Substitutions in a minibinder designed against centromere protein S

The target was centromere protein S from saccharomyceta.

Target sequence: MDEEEDARERLKAALWFAVGKIVDEETMKKQRNATPQFIGALTDMVFTQIENVAKDLESFSSHAGRSTITTDDVLLLARRNEDLHNIIKQEVDQQKANKAKTRKGKQNQ

Starting binder sequence: SDKEGLKEFLKLVIPTAKAMMIVTRFEIKIVKRKAKEKGDDSEKVKTKLKILKKMYKIYKEFENAAKELLEELD

Predicted structure:
Amino acid sequence: MDEEEDARERLKAALWFAVGKIVDEETMKKQRNATPQFIGALTDMVFTQIENVAKDLESFSSHAGRSTITTDDVLLLARRNEDLHNIIKQEVDQQKANKAKTRKGKQNQ
Amino acid sequence: SDKEGLKEFLKLVIPTAKAMMIVTRFEIKIVKRKAKEKGDDSEKVKTKLKILKKMYKIYKEFENAAKELLEELD
Repeated sequence: MDEEEDARERLKAALWFAVGKIVDEETMKKQRNATPQFIGALTDMVFTQIENVAKDLESFSSHAGRSTITTDDVLLLARRNEDLHNIIKQEVDQQKANKAKTRKGKQNQ
Repeated sequence: SDKEGLKEFLKLVIPTAKAMMIVTRFEIKIVKRKAKEKGDDSEKVKTKLKILKKMYKIYKEFENAAKELLEELD
């Protein structure tokens, strides 16, 4: 388990660097430098959110007898947010409909 | 137990980051749609969109880092 904890810390460090870079791009407009504590707290919050979402998606896919996360699992993730669930569902359905319309257009009719 | 547990962790968080990017992109669409329906072009809406776009970038950078780390283990 030393390798898993080491990789987890390296991944968190990469996230910290990305968060810091993005925040610094905003503060270059002479607002104020973000403190290391702020960047660290934001990084911890984002990393925890990723871990929590990952646990949910693993549970959803495992319950469905799958080892692969699918859009059905993402829809389940949004199950309590009707606006989000409906717009994700609509976009998936629309992409399928657009593919059908593209085939009709290529028939020169 | 050794490398396999680590690979399983990385293989889980990579598609998780993708899912969070998808969710964030659609949240942006919802904010834009509701703002247009209300004619709301306030600074509050603009700030919310900026934050969501930055969160999208953070998830993308995280996904890239996780993929690079997984490749190192292979």

All structures were predicted, and each effect described reflects a computed assessment of the interface rather than a measurement.

(1) The binder substitution F62W made the modelled interaction much weaker than that of the starting design, the initial baseline. F62, in the binder's second helix, had rested against a hydrophobic cluster formed by target L11, L15, F47 and I50. With tryptophan there, no reliable complex was predicted, suggesting that the cluster had too little room for the larger ring.

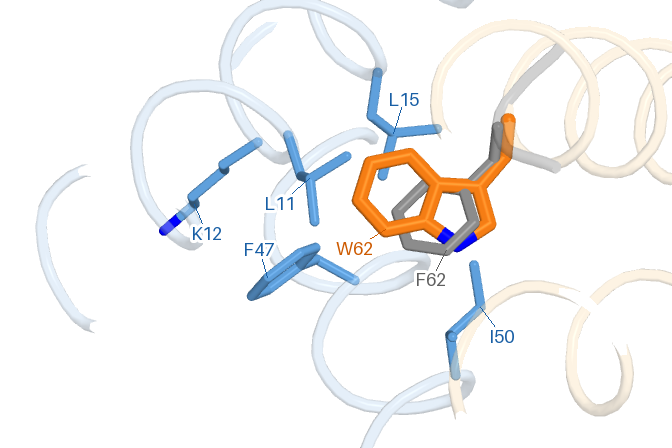
F62W beside target L11, L15, F47 and I50, with the old side chain in gray, the new one in orange and target residues in blue. These views use one predicted model apiece and draw its polar contacts as dashes; some don't hold up in repeat predictions, and the text doesn't count them.

(2) A66E, one turn further along the second helix, also greatly weakened the modelled interaction. The alanine had only grazed target L11, yet the glutamate candidate could not be placed on the target with confidence. A longer, charged side chain was probably hard to accommodate beside that leucine.

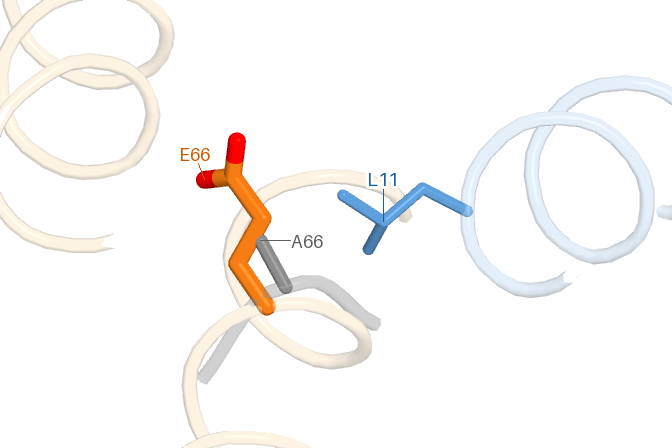
A66E shown with target L11.

(3) F9Y and P15F, both in the first helix, together strengthened the modelled interaction and were carried forward. F9 had contacted target R8 and L11; tyrosine kept R8 and added a hydrogen bond to target E51. P15 had reached only target I69, whereas phenylalanine also met L57 and V74, and removing a proline may have steadied the helix. Elsewhere, binder L69 gained contact with target R10, and binder E61 lost its salt bridge to target K21. This candidate alone could not apportion the gain between the substitutions.

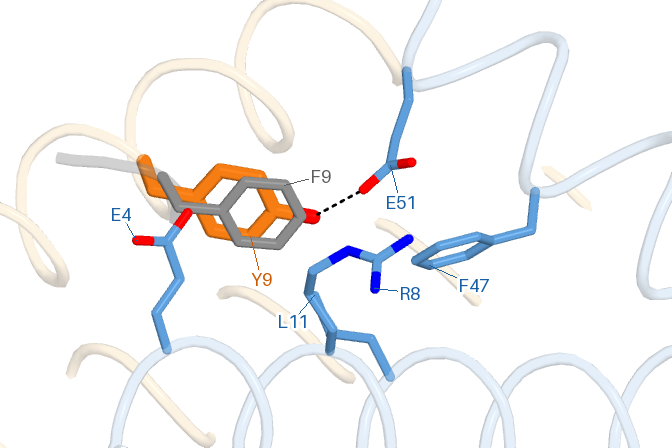
F9Y shown with target R8, L11 and E51.

(4) With I58A, the modelled interaction became far weaker than in the new baseline. Isoleucine had extended from the second helix onto target V19 and I22, while alanine merely brushed L15 and I22. Binder K57 came into contact with target I22, and binder K50 lost a salt bridge to target E26. The missing hydrophobic bulk was the likeliest cause.

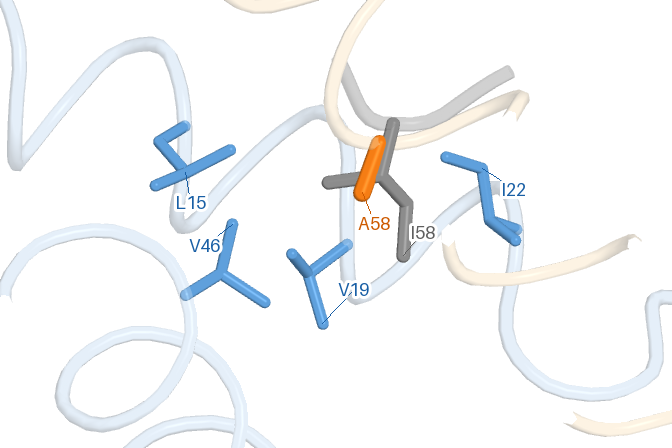
I58A beside target L15, V19 and I22.

(5) Combining Y9V with A65G sharply weakened the modelled interaction, and no dependable binding arrangement emerged. Valine lacked the ring and hydroxyl with which Y9 had engaged target R8 and E51. A65 had made only glancing contact with target L11 and A14, but glycine could have destabilized the second helix. Either change, or both, may have been responsible.

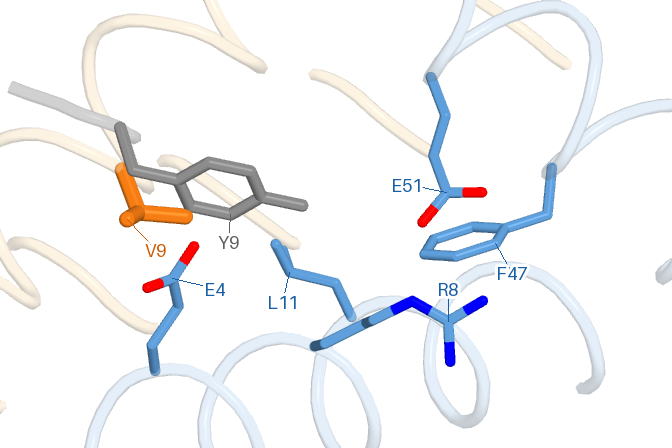
Y9V shown with target R8, L11 and E51.

(6) T16Q left the modelled interaction much weaker. The compact threonine in the first helix had nestled among target I50, V53, A54 and L57. The glutamine candidate had no confidently predicted placement, plausibly because its longer polar side chain could not fit this close, nonpolar setting.

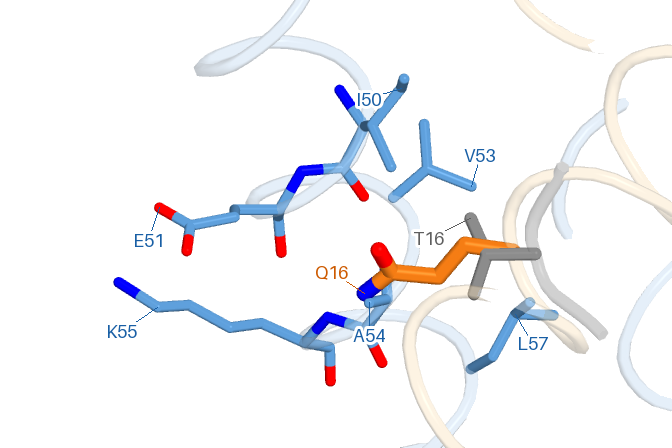
T16Q, with the candidate laid onto the baseline pose, beside target I50, V53, A54 and L57.

(7) A large weakening of the modelled interaction followed F62L. Leucine retained target I50 but gave up L11, L15 and F47. Binder Y9, L10 and V13 picked up contact with target L11, while binder M20 lost target Q49 and I50. Taken with F62W, this suggested that the site depended on the size and shape of phenylalanine as well as its hydrophobicity.

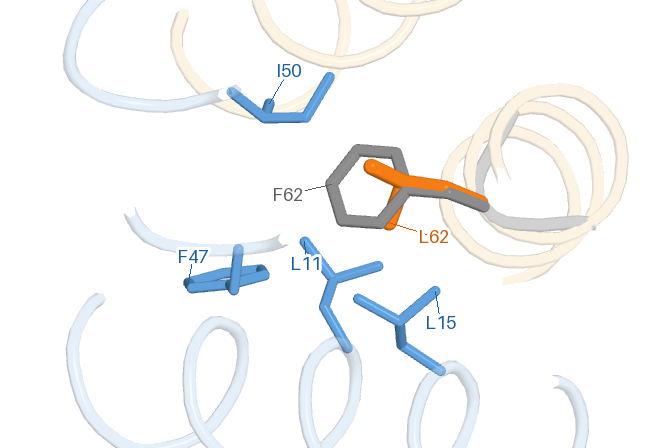
F62L among target L11, L15, F47 and I50.

(8) The candidate carrying M20K and A66W had a far weaker modelled interaction, and its position on the target was uncertain. M20, in the first helix, had lain across target Q49, I50 and V53, a largely nonpolar patch where lysine would introduce a charge. Tryptophan at binder position 66 may have crowded target L11. The two effects could not be separated.

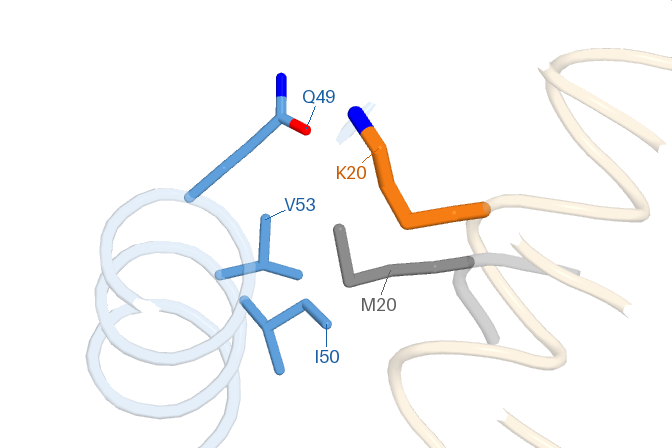
M20K beside target Q49, I50 and V53.

(9) M20T together with K54N weakened the modelled interaction. Threonine lost the methionine's packing and only skimmed target V53. In the second helix, asparagine stayed against target I22 but replaced the lysine's salt bridge to target E26 with a hydrogen bond. Reduced nonpolar contact and the lost charge pair were both plausible contributors.

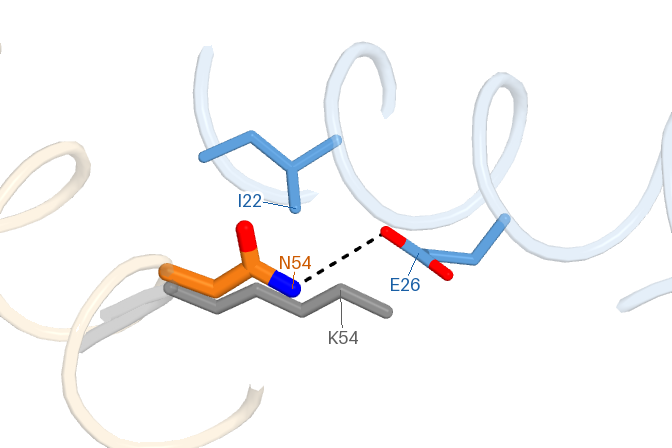
K54N shown with target I22 and E26.

(10) I22L made the modelled interaction stronger and joined F9Y and P15F in the baseline. Binder I22, in the first helix, had made no consistent contact with the target; leucine lightly touched target V74, and binder L69 gained contact with target A7. These small differences did not readily explain the gain, although leucine's greater preference for helices may have helped.

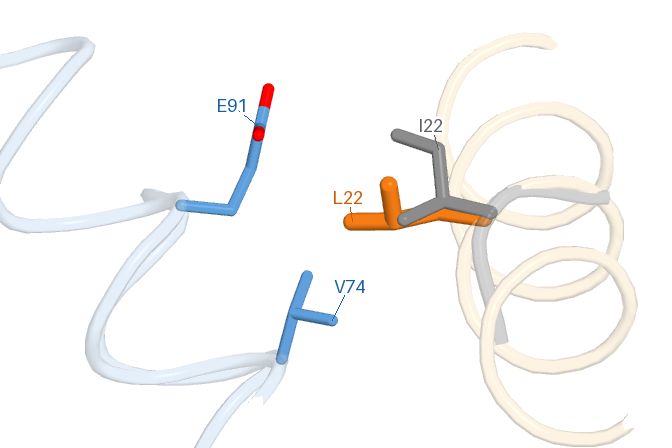
Binder I22L near target V74 and E91.

(11) On introducing Y9I, the modelled interaction became much weaker. In this baseline, tyrosine lay against target R8 and L11 and hydrogen bonded to E51. Isoleucine contacted only target E4, presumably because the short, branched side chain could not span the same surface or supply the polar bond.

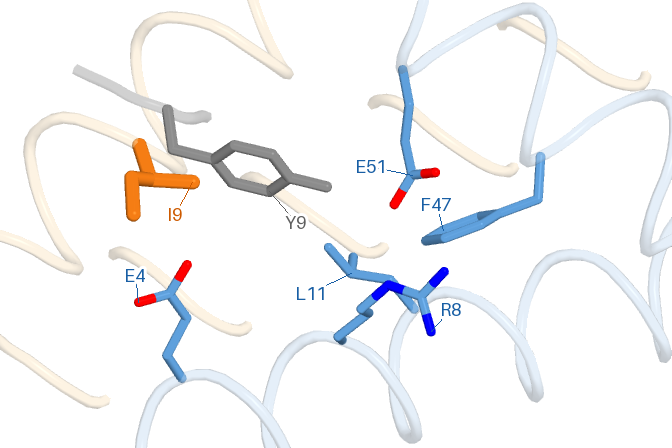
Y9I beside target E4, R8, L11 and E51.

(12) L69I left the modelled interaction essentially unchanged and was not retained. Near the end of the second helix, either isomer contacted target A7, R10 and L11, and binder L6 additionally reached target E4 in the candidate. This site appeared tolerant of a change in branching.

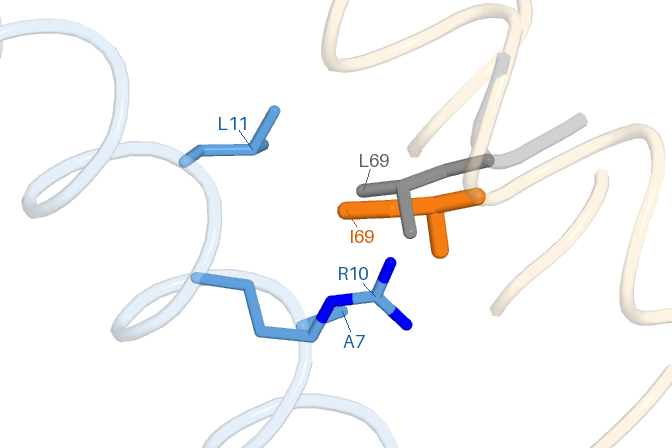
L69I shown with target A7, R10 and L11.

(13) With V13F in the first helix, the modelled interaction stayed about the same, and the baseline stood. Valine had scarcely reached target L11, whereas phenylalanine packed against L11, I50 and E51. However, binder Y9 lost its hydrogen bond to target E51 while gaining contact with E4, and binder L6 lost target A7. The added packing may have been offset by this disturbance to its neighbors.

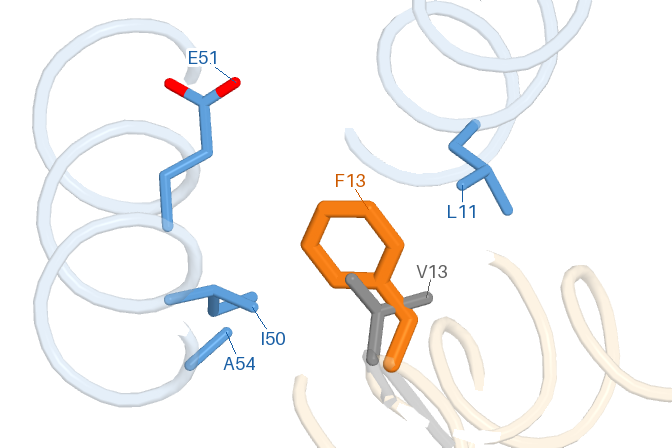
V13F beside target L11, I50 and E51.

(14) Pairing F26Y with E61K gave a weaker modelled interaction. F26, in the first helix, had covered target I87, I88 and E91, of which tyrosine kept only I87. In the second helix, lysine contacted target A18 as glutamate had. The reduced packing at binder position 26 offered one explanation, but an effect of the charge reversal could not be excluded.

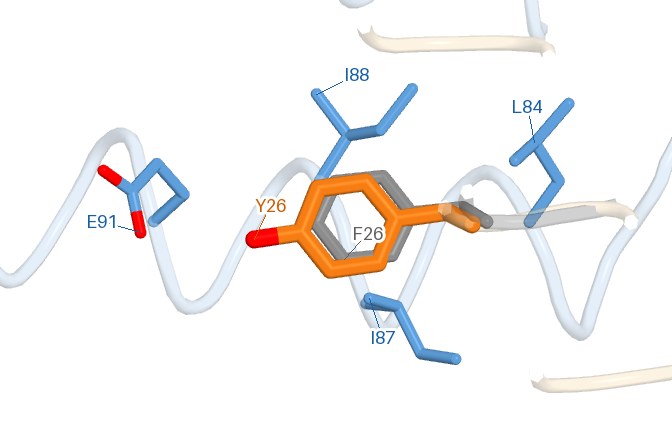
F26Y shown with target I87, I88 and E91.

(15) L6A and E71D together made no appreciable difference to the modelled interaction, and neither was kept. Near the start of the first helix, alanine contacted target E3 where leucine had contacted A7. Binder Y9 gained target E4, and binder L69 lost target A7. Neither acidic residue at binder position 71 engaged the target consistently, so both substituted sites seemed peripheral.

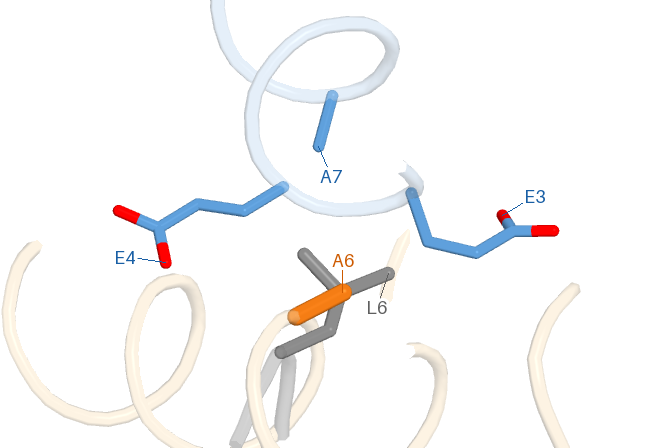
L6A near target E3, E4 and A7.

(16) M20Q combined with F62Y weakened the modelled interaction substantially. Glutamine held on to target V53 but lost Q49 and I50. Tyrosine preserved the contacts with target L11, L15, F47 and I50, though its hydroxyl may have been costly in such nonpolar surroundings. Binder Y9 and V13 gained target E4 and L11, respectively, and binder L6 lost target A7. Neither substitution was tested alone.

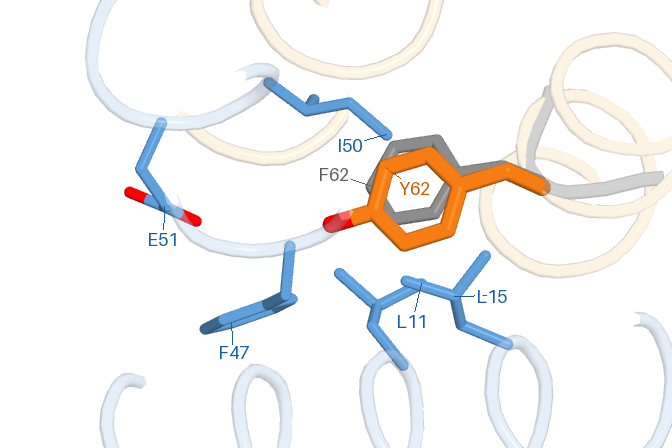
F62Y among target L11, L15, F47 and I50.

(17) E61L resulted in a weaker modelled interaction. Both side chains lay against target A18, so the contacts did not account for the difference. The result did show that binder position 61 was sensitive, a further reason not to attribute the outcome of candidate 14 solely to F26Y.

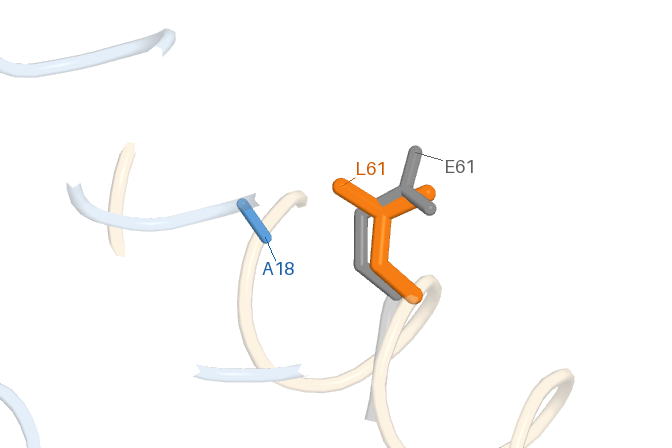
E61L beside target A18.

(18) The reversion Y9F made the modelled interaction weaker. Without the hydroxyl, the hydrogen bond to target E51 disappeared, and the ring left target R8 and only grazed E4 and L11. This isolated a benefit of tyrosine in this baseline and suggested that the hydrogen bond also held the ring in place.

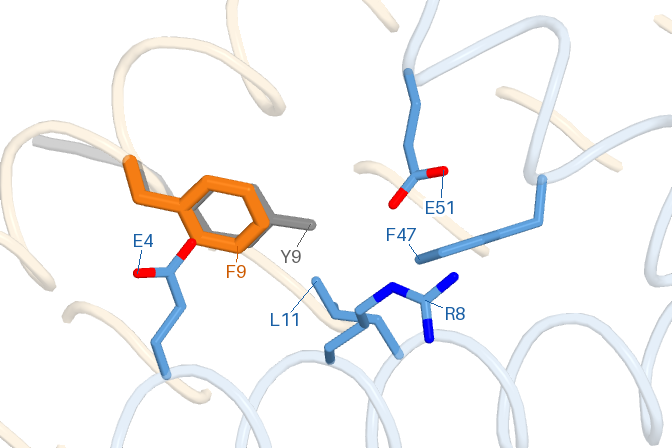
Y9F shown with target E4, R8, L11 and E51.

(19) F26G produced a stronger modelled interaction and was adopted. Glycine gave up the ring's packing against target I87, I88 and E91, making only faint contact with L84 and I87. Binder L22 now met target I88 and E91, and binder V23 shifted from target L84 to I88, while the salt bridge between binder K34 and target D83 was lost. Removing the ring may have let this part of the first helix settle more favorably against the target.

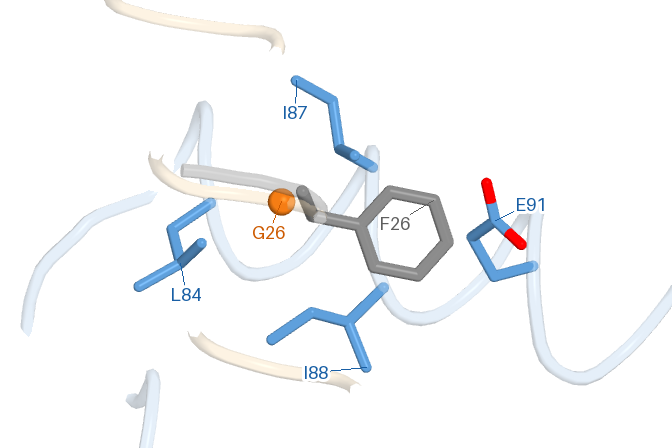
F26G beside target L84, I87, I88 and E91.

The best design overall was candidate 19, which carried F9Y, P15F, I22L and F26G. Its interface was predicted with confidence, and its modelled interaction was much stronger than that of the starting design.

Final binder sequence: SDKEGLKEYLKLVIFTAKAMMLVTRGEIKIVKRKAKEKGDDSEKVKTKLKILKKMYKIYKEFENAAKELLEELD

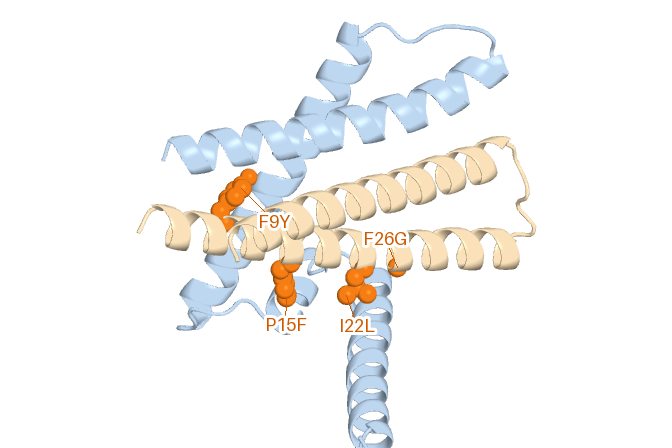
The whole final complex, with the target in pale blue, the binder in pale orange and side chains that differ from the start as orange spheres.

Overall, the predictions favored closely fitted, mostly nonpolar side chains on both binder helices. On the second helix, these were phenylalanine at 62 against target L11, L15, F47 and I50, and isoleucine at 58 against target V19 and I22. On the first, they were a compact threonine at 16 and a tyrosine at 9 able to hydrogen bond to target E51. Methionine at 20, over target Q49, I50 and V53, and phenylalanine at 15, against target L57, I69 and V74, also appeared suitable, although both positions were changed only alongside others.

Near target I87, I88 and E91, the predictions preferred leucine at binder position 22 and glycine over an aromatic ring at 26. Salt bridges bordered the final interface, linking binder R25 and K29 to target E91, binder R33 to target D83, binder K54 to target E26 and binder E72 to target R10, but none was tested in isolation. The changes tried at binder positions 6, 13, 69 and 71 were tolerated without benefit. The predictions argued against a larger or smaller side chain at binder position 62, truncation at 58, a long polar residue at 16, glutamate at 66, leucine at 61 and loss of the tyrosine at 9.